# Nanobody mutations at the interface with a bacterial TfoX domain

The target is a bacterial TfoX C-terminal domain-containing protein.

Target sequence: MTQRLRDLKGFGPKSEVIFAQVGIHSVAEFMAIDPFDLYKILKQQVKGTGLNSIYAIIGAREGLHWLEVSRTRKTEILLRLDDMGIAPK

Starting nanobody, numbered sequentially along the chain: EVQLVESGGGLVKPGGSLRLSCAASGFTLSDYLNFWFRQAPGKEREFVSAIYFSGSTDYADSVKGRFTISRDNAKNSLYLQMNSLRAEDTAVYYCVTEDGGLFPGLQYWGQGTLVTVSS

The predicted pose of the binder on its target:
């Protein structure tokens, strides 16, 4: 039995609905996509996507709460988003 | 109105035990992700423990084997059993909930309960 998206740390039934909107239906698909590319897709297609969303995505992959990701990696993440041209202003 | 009320904090000697409680009102705890966080003086908030939608639990490395998170759905309450307490466990402990979406801005924090571990 494969782990469900809702079973990832920080995710739930609401995250499964959101992922379905962008064509992600399994943990395998979620893990295969670059978290920054996924964030870019979500920002383009899903209202409400913000900086905390990339923290949540990275946290789910790494088994960390999104606040821990924000506290320890915010500068690194913002630099990457800026390089991609999608950093918040 | 949504409320989270922590209790059970206090002064305890090293090696002692405390049980923290968090009573939720205005919503059902099991519809959310449930966490304990703590904040020591002069430090940032730190993850302590979680119950996920799967029912599985998780703990920070610093508390594994000493702390146990549990939830009583009938009482709509979250608990943290803290054993073998150490001075470094001294902090304000917070009950936290999140809705489990990809937009973690819908989270509720209680007011906190102080735990002091001192000789």
């Amino acid at each position: 039995m494969t782990q469900r998206l809702r079973d990832l740390k920080g995710f739930g039934p609401k995250s499964e609905v959101i992922f379905a909107q962008v064509g992600i239906h399994s943990v395998a698909e979620f893990m295969a996509i670059d978290p920054f590319d996924l964030y870019k897709i979500l920002k383009q297609q899903v209202k409400g996507t913000g900086l905390n969303s990339i923290y949540a995505i990275i946290g789910a992959r790494e088994g960390l709460h999104w606040l821990e990701v924000s506290r320890t990696r915010k500068t690194e993440i913002l630099l990457r988003l800026d390089d991609m041209g999608i950093a918040p202003k | 109105e949504v409320q989270l009320v922590e209790s059970g904090g206090g002064l305890v000697k090293p090696g002692g035990s405390l049980r923290l409680s968090c009573a939720a009102s205005g919503f059902t705890l099991s519809d959310y992700l449930n966490f304990w966080f703590r904040q020591a003086p002069g430090k940032e908030r730190e993850f302590v423990s979680a119950i996920y939608f799967s029912g599985s639990t998780d703990y920070a490395d610093s508390v594994k084997g000493r702390f146990t998170i549990s939830r009583d759905n009938a009482k709509n309450s979250l608990y943290l059993q803290m054993n073998s307490l150490r001075a470094e466990d001294t902090a304000v402990y917070y009950c936290v909930t999140e809705d489990g979406g990809l937009f973690p801005g819908l989270q509720y924090w209680g007011q906190g309960t102080l735990v002091t571990v001192s000789s």

All structures and binding effects here are computed, and would need experiments to confirm them.

## The CDR3 contact around the target's Gly48 and Asn52

Step 1. How does Asn34Met/Phe103His change binding to the target?

Prediction: It boosts binding, and the double mutant becomes the running best. In CDR3, Phe103 lies against the target's Ile18, Val46, Gly48 and Thr49. The smaller histidine keeps the Gly48 contact and hydrogen-bonds to the backbone of Thr49, so a polar group may suit this target loop. Binder position 34, in CDR1, has no lasting contact as either residue. Because the mutations come together, neither can take the credit alone.

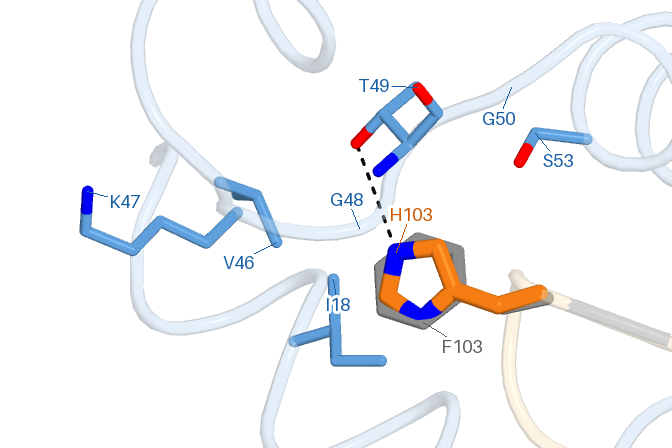
Phe103His near the target's Ile18, Val46, Gly48 and Thr49, with the old side chain gray, the new one orange and target residues blue. Dashes in these pictures mark polar contacts in a single prediction; only those that persist from model to model count as bonds in the text.

Step 2. Suppose Pro104Gly is introduced. What happens to binding?

Prediction: Binding stays about the same, and the running best is unchanged. Pro104 rests against the target's Asn52, Ala56 and Trp66, and its backbone hydrogen-bonds to Asn52. Glycine only grazes Asn52 and Trp66. The binder's His103 gains a hydrogen bond to the target's Gly48 backbone, which may help offset the loss.

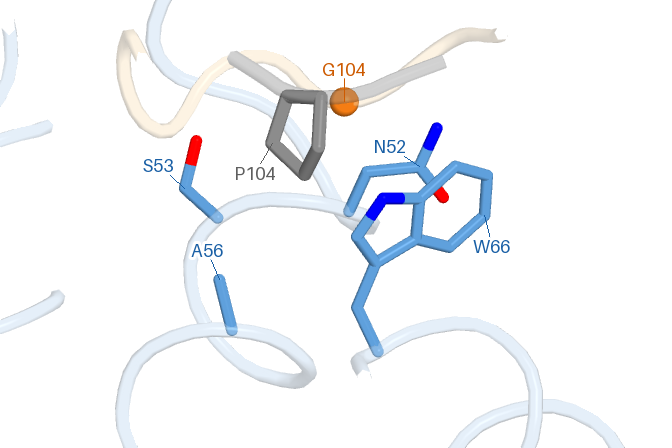
Pro104Gly beside the target's Asn52, Ala56 and Trp66.

Step 3. Should Pro104Leu be avoided?

Prediction: Not necessarily; it is roughly neutral, though proline stays in the running best. Leucine keeps only a faint contact with the target's Asn52. As in the previous step, the binder's Gly100 switches its backbone bond from the target's Gly12 to Ser15, suggesting that the loop can settle another way without proline.

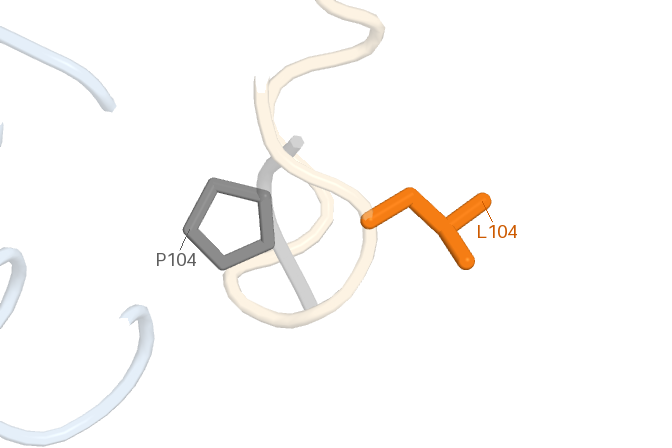
Pro104Leu, with the old binder laid onto the new pose and no target residue near enough to draw.

## Around the target's Arg6 to Ser15 stretch

Step 4. Does Leu33Ile tend to improve or spoil binding?

Prediction: It tends to spoil it. Both side chains at this CDR1 position touch the target's Gly10, while the binder's Phe53 trades contact with the target's Arg6 for Phe11. Isoleucine branches closer to the backbone and may nudge its neighbours, but the contacts offer no clear explanation.

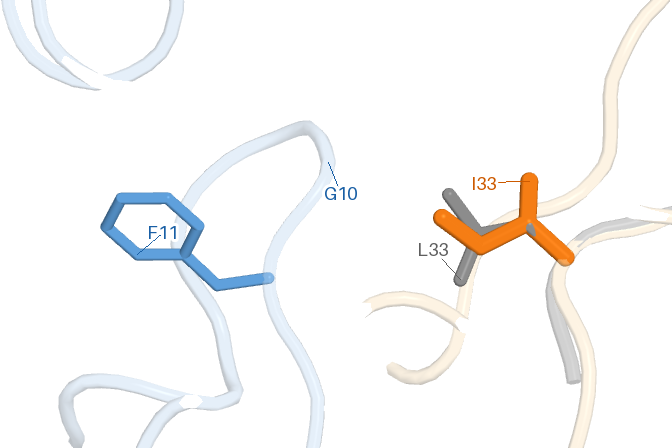
Leu33Ile beside the target's Gly10 and Phe11.

Step 5. If Gly101Glu were made, would binding suffer?

Prediction: Yes, binding would suffer badly. Gly101 in CDR3 only brushes the target, whereas glutamate hydrogen-bonds to the backbone of the target's Gly12, Lys14 and Ser15. However, the binder's Phe53, Ser54 and Asp99 lose their packing against the target's Arg6, Asp7 and Lys14, respectively. Fitting in a charged side chain may cost more than its new bonds return.

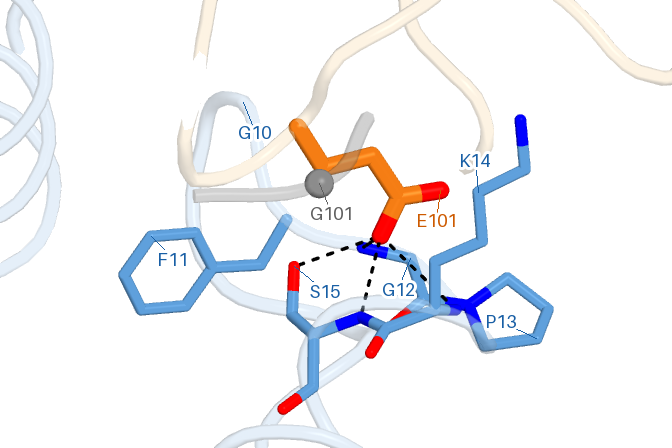
Gly101Glu with the target's Gly12, Lys14 and Ser15.

Step 6. Is the interaction likely to be reinforced by Phe53Trp?

Prediction: No, it is likely undermined. Either ring at this CDR2 position lies against the target's Arg6, Gly12 and Pro13. The larger indole finds no new partner, and the unchanged contacts do not explain the decline.

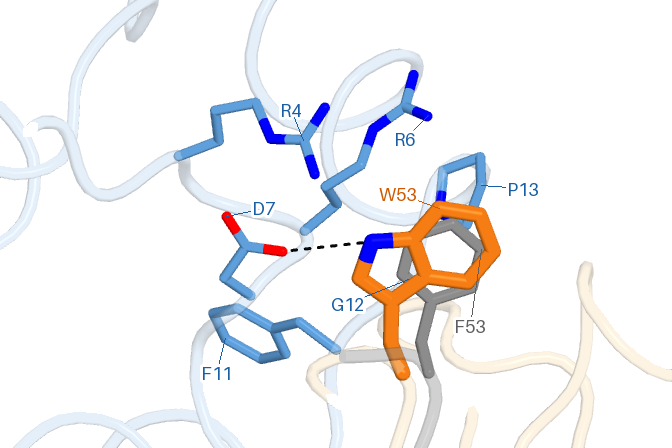
Phe53Trp beside the target's Arg6, Gly12 and Pro13.

Step 7. How does Ser54Arg change binding?

Prediction: It erodes binding severely. Ser54 in CDR2 sits against the target's Asp7. Arginine might seem a natural partner for that acid, but the variant cannot be placed reliably on the target. The long side chain may lack room, although there are no dependable contacts to confirm this.

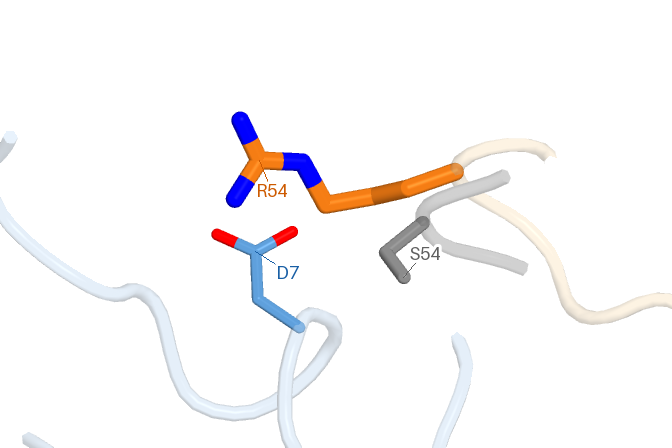
Ser54Arg with the target's Asp7.

## The target's Gly48 loop

Step 8. What happens to binding if His103Gln is introduced?

Prediction: Binding increases, and Gln103 joins Met34 in the running best. Glutamine stays against the target's Gly48 but lacks histidine's hydrogen bond to the Thr49 backbone, so that bond appears dispensable. A flexible polar side chain may fit this loop more easily than a ring, though the contacts alone do not account for the gain.

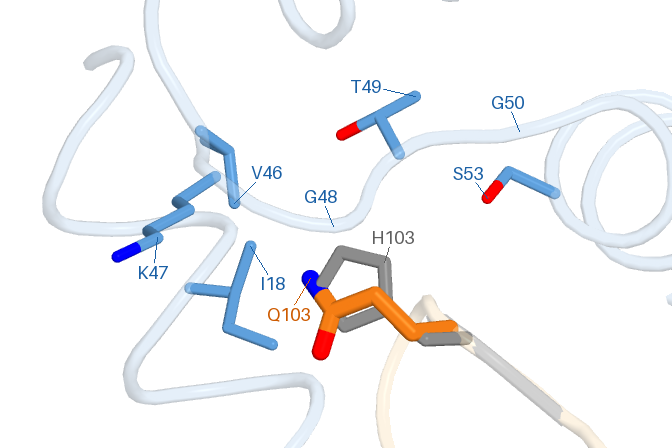
His103Gln near the target's Gly48 and Thr49.

## The surface spanning the target's Gly10 and Trp66

Step 9. Should Leu33Ile/Phe53Trp be avoided?

Prediction: Yes, binding drops sharply. Ile33 still meets the target's Gly10, but Trp53 keeps only Pro13 of the target's Arg6, Gly12 and Pro13 patch. The binder's Ser54 also leaves the target's Asp7. Each mutation is unfavorable alone on the earlier running best, and their costs seem to accumulate.

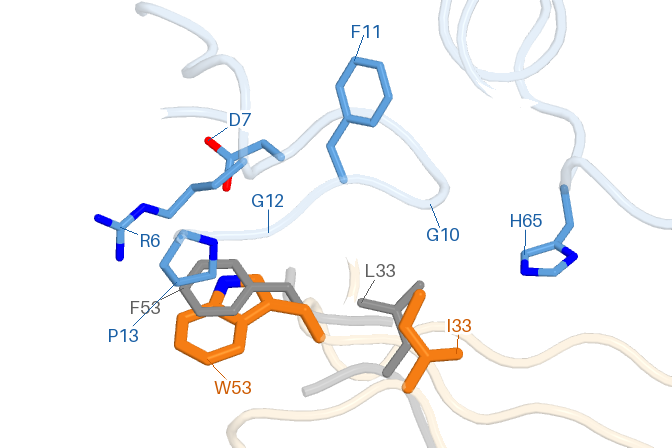
Leu33Ile/Phe53Trp with the target's Arg6, Asp7, Gly10, Gly12 and Pro13.

Step 10. Would Glu98Asp tend to improve binding or spoil it?

Prediction: It would tend to spoil it. Glu98 in CDR3 hydrogen-bonds to the target's His65 and Trp66, while aspartate holds only Trp66. The charge is the same but the side chain is one methylene shorter, which suggests that reach matters here.

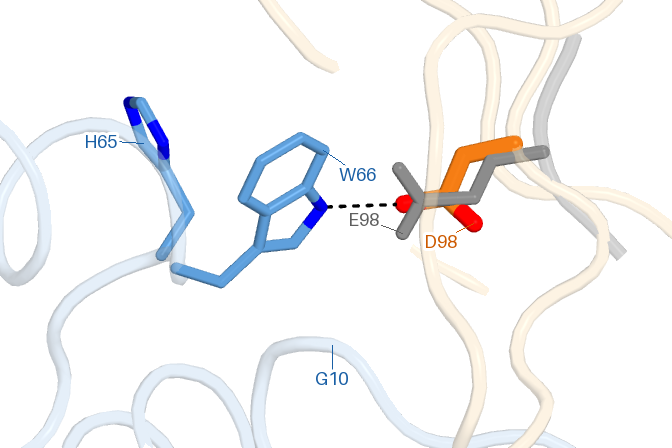
Glu98Asp beside the target's His65 and Trp66.

Step 11. If Glu98Phe were made, would binding to the target suffer?

Prediction: Yes, it would suffer greatly. The variant has no trustworthy bound arrangement, so its contacts cannot be read. A phenyl ring cannot replace glutamate's hydrogen bonds to the target's His65 and Trp66, a plausible reason for the loss.

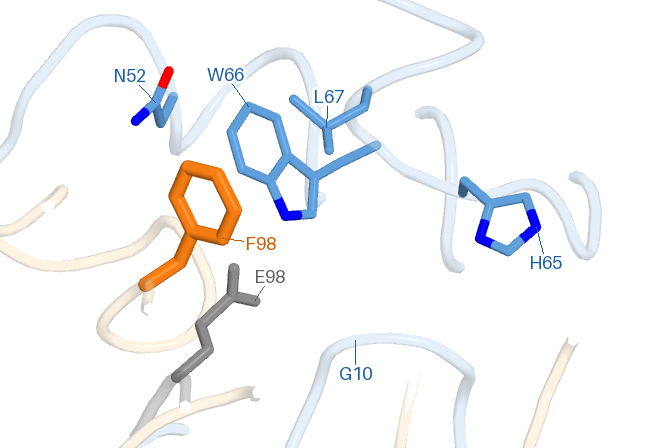
Glu98Phe with the target's His65, Trp66 and Leu67.

Step 12. Is Gly105Pro likely to reinforce the interaction?

Prediction: No, it likely undermines it severely. Gly105 in CDR3 skims the target's Trp66, and proline makes fuller contact with both Trp66 and Asn52. Yet the binder's Pro104 loses its hydrogen bond to that asparagine, and the contacts of its Gly100 and Leu102 shift. Similar shifts are tolerated when position 104 is mutated, so the cost may lie in proline's restriction of the backbone at 105.

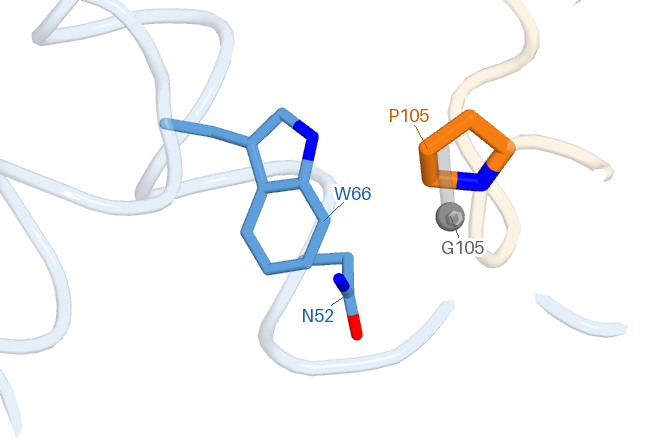
Gly105Pro beside the target's Asn52 and Trp66, with the old binder laid onto the new pose.

Step 13. Briefly, how does Leu33Pro change binding?

Prediction: It erodes binding. Proline scarcely reaches the target's Gly10, where leucine sits snugly, and the binder's Asp99 loses its salt bridge to the target's Lys14. New contacts elsewhere in CDR3 apparently do not compensate. Together with the isoleucine result, this suggests that leucine's particular shape matters.

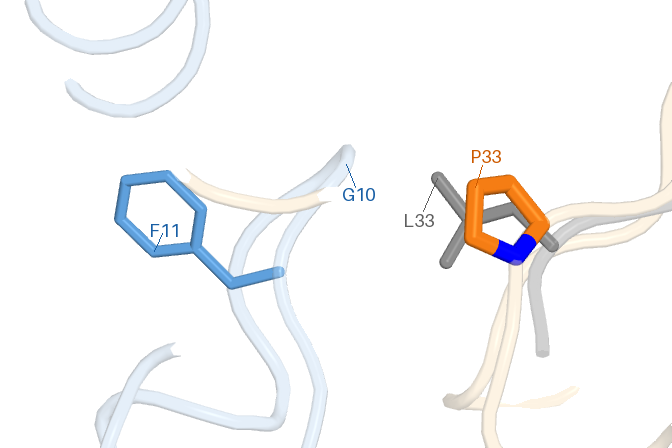
Leu33Pro near the target's Gly10 and Phe11.

Step 14. Suppose Tyr52Leu is introduced. What happens to binding?

Prediction: Binding decreases steeply. Tyr52 in CDR2 lies against the target's Lys9 and His65, bridging two segments far apart in sequence. Leucine only grazes the target's Asp7 and Lys9, probably because it lacks the ring's length and flat face. The loss comes despite a new salt bridge from the binder's framework Glu44 to the target's Arg71.

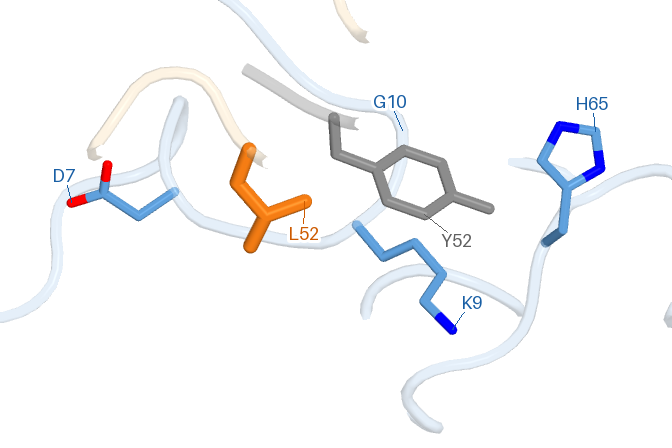
Tyr52Leu with the target's Asp7, Lys9 and His65.

Step 15. Should Phe53Leu/Asp99Glu be avoided?

Prediction: Yes, binding drops. Both replacements keep their partners: Leu53 meets the target's Arg6, Gly12 and Pro13, and Glu99 forms the salt bridge with its Lys14. Among other shifts, the binder's Ser54 and Gly100 lose their links to the target's Asp7 and Gly12. An altered fit may be responsible, but neither mutation can be singled out.

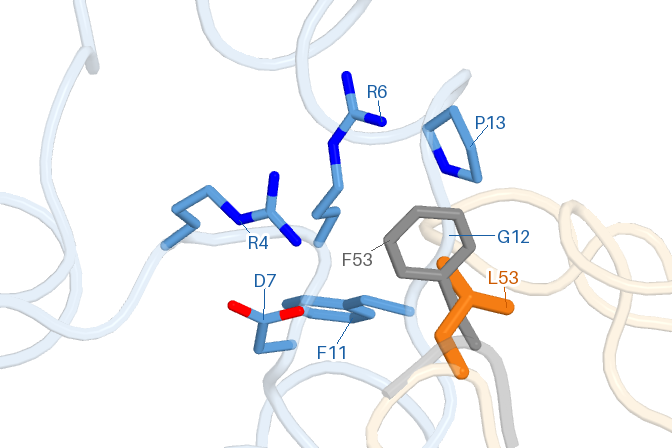
Phe53Leu beside the target's Arg6, Gly12 and Pro13.

Step 16. Does Gly105Arg tend to improve or spoil binding?

Prediction: It tends to improve it, and Arg105 enters the running best alongside Met34 and Gln103. Like glycine, arginine only brushes the target's Trp66, and it forms no salt bridge with the target. The neighbouring binder residue Leu106 gains contact with the target's Leu67. The benefit may therefore be indirect, with arginine steadying the loop without proline's constraints.

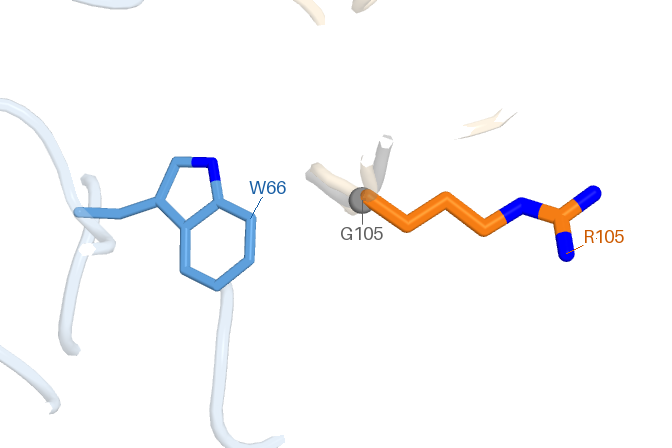
Gly105Arg near the target's Trp66.

## The backbone contact at the target's Gly12

Step 17. If Gly100Lys were made, would binding suffer?

Prediction: Yes, binding would suffer heavily. Gly100 in CDR3 makes a backbone-to-backbone hydrogen bond with the target's Gly12, and the lysine variant finds no convincing position on the target. Bulk at such close range, plus a positive charge near the target's Lys14, could explain this.

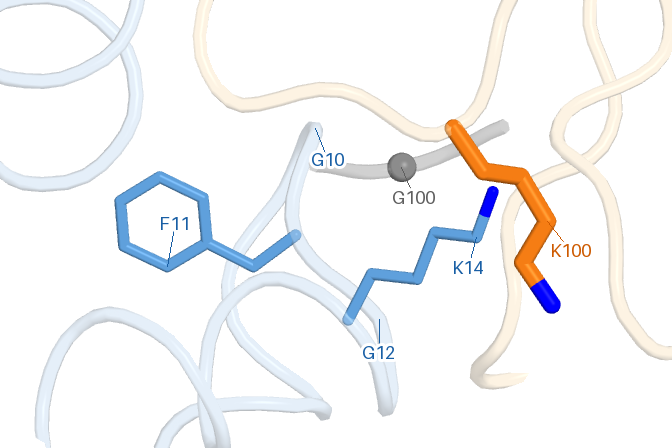
Gly100Lys laid onto the earlier design's pose, with the target's Gly10, Phe11, Gly12 and Lys14.

Step 18. Is the interaction likely to be reinforced by Gly100Ala?

Prediction: No, it is likely undermined. Alanine touches the target's Phe11, and its backbone bonds to Ser15 in place of Gly12. The binder's Leu102 shifts from the target's Phe11, Ser15 and Phe19 toward Val46, Gly48 and Thr49. Even a methyl group seems enough to reseat the loop.

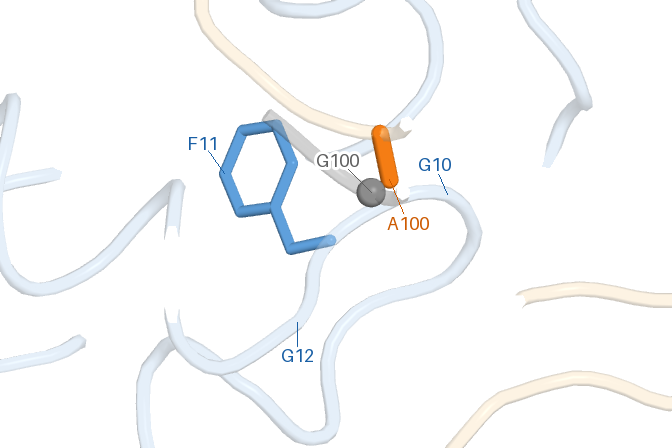
Gly100Ala beside the target's Gly10, Phe11 and Gly12.

Step 19. How does Leu33Ile/Gly100Met change binding to the target?

Prediction: It erodes binding. Ile33 keeps contact with the target's Gly10, while Met100 leans on the target's Gly12 and moves its backbone bond to Ser15. The binder's Ser54 and Leu102 lose contact with the target's Asp7 and Ser15, respectively. Both positions are sensitive in earlier steps, so either mutation could contribute.

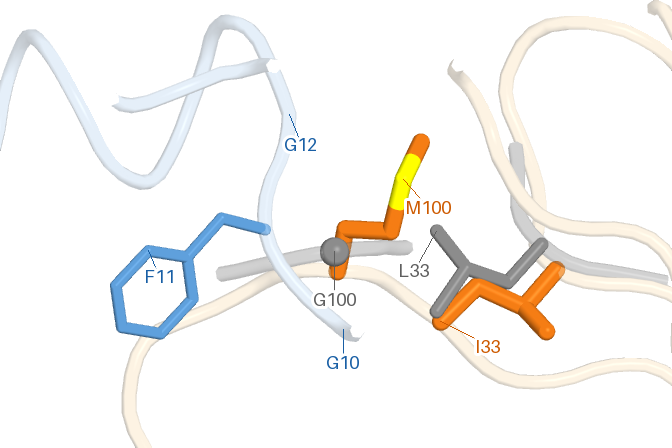
Leu33Ile/Gly100Met with the target's Gly10, Phe11 and Gly12.

## The whole interface

The best design overall carries Asn34Met/Phe103Gln/Gly105Arg. It is predicted to bind far better than the starting nanobody, and its interface is modelled with confidence.

Final sequence: EVQLVESGGGLVKPGGSLRLSCAASGFTLSDYLMFWFRQAPGKEREFVSAIYFSGSTDYADSVKGRFTISRDNAKNSLYLQMNSLRAEDTAVYYCVTEDGGLQPRLQYWGQGTLVTVSS

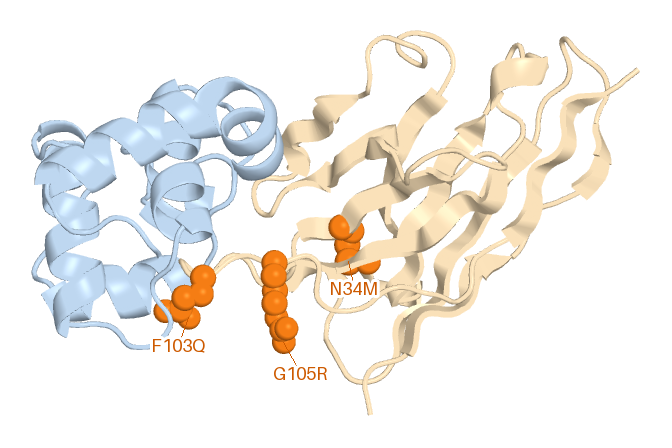
The final complex, with the target pale blue, the binder pale orange and the side chains that differ from the start as orange spheres.

What does this target want from a binder?

In CDR1 and CDR2, the predictions favor closely matched shapes: leucine at 33 against the target's Gly10, tyrosine at 52 across its Lys9 and His65, phenylalanine at 53 over its Arg6, Gly12 and Pro13, and a small serine at 54 beside its Asp7. The binder's Phe35 also meets the target's His65, and its Asp58 pairs with the target's Lys9, though neither is varied here.

In CDR3, they favor glutamate at 98 to reach the target's His65 and Trp66, an acid at 99 facing its Lys14, and glycines at 100 and 101. The binder's Leu102, also never varied, sits in a largely hydrophobic patch formed by the target's Phe11, Ile18, Phe19 and Leu42. Glutamine is the best of the residues tried at 103 and arginine at 105, while position 104 accepts proline, glycine or leucine.

The predictions argue against adding side chains at binder positions 100 and 101, placing proline at 33 or 105, putting arginine at 54, or replacing Tyr52 or Glu98 with a purely hydrophobic residue. Even conservative swaps at 33, 53 and 98 carry a predicted cost, and extra contacts at one residue are a poor guide when its neighbours lose theirs.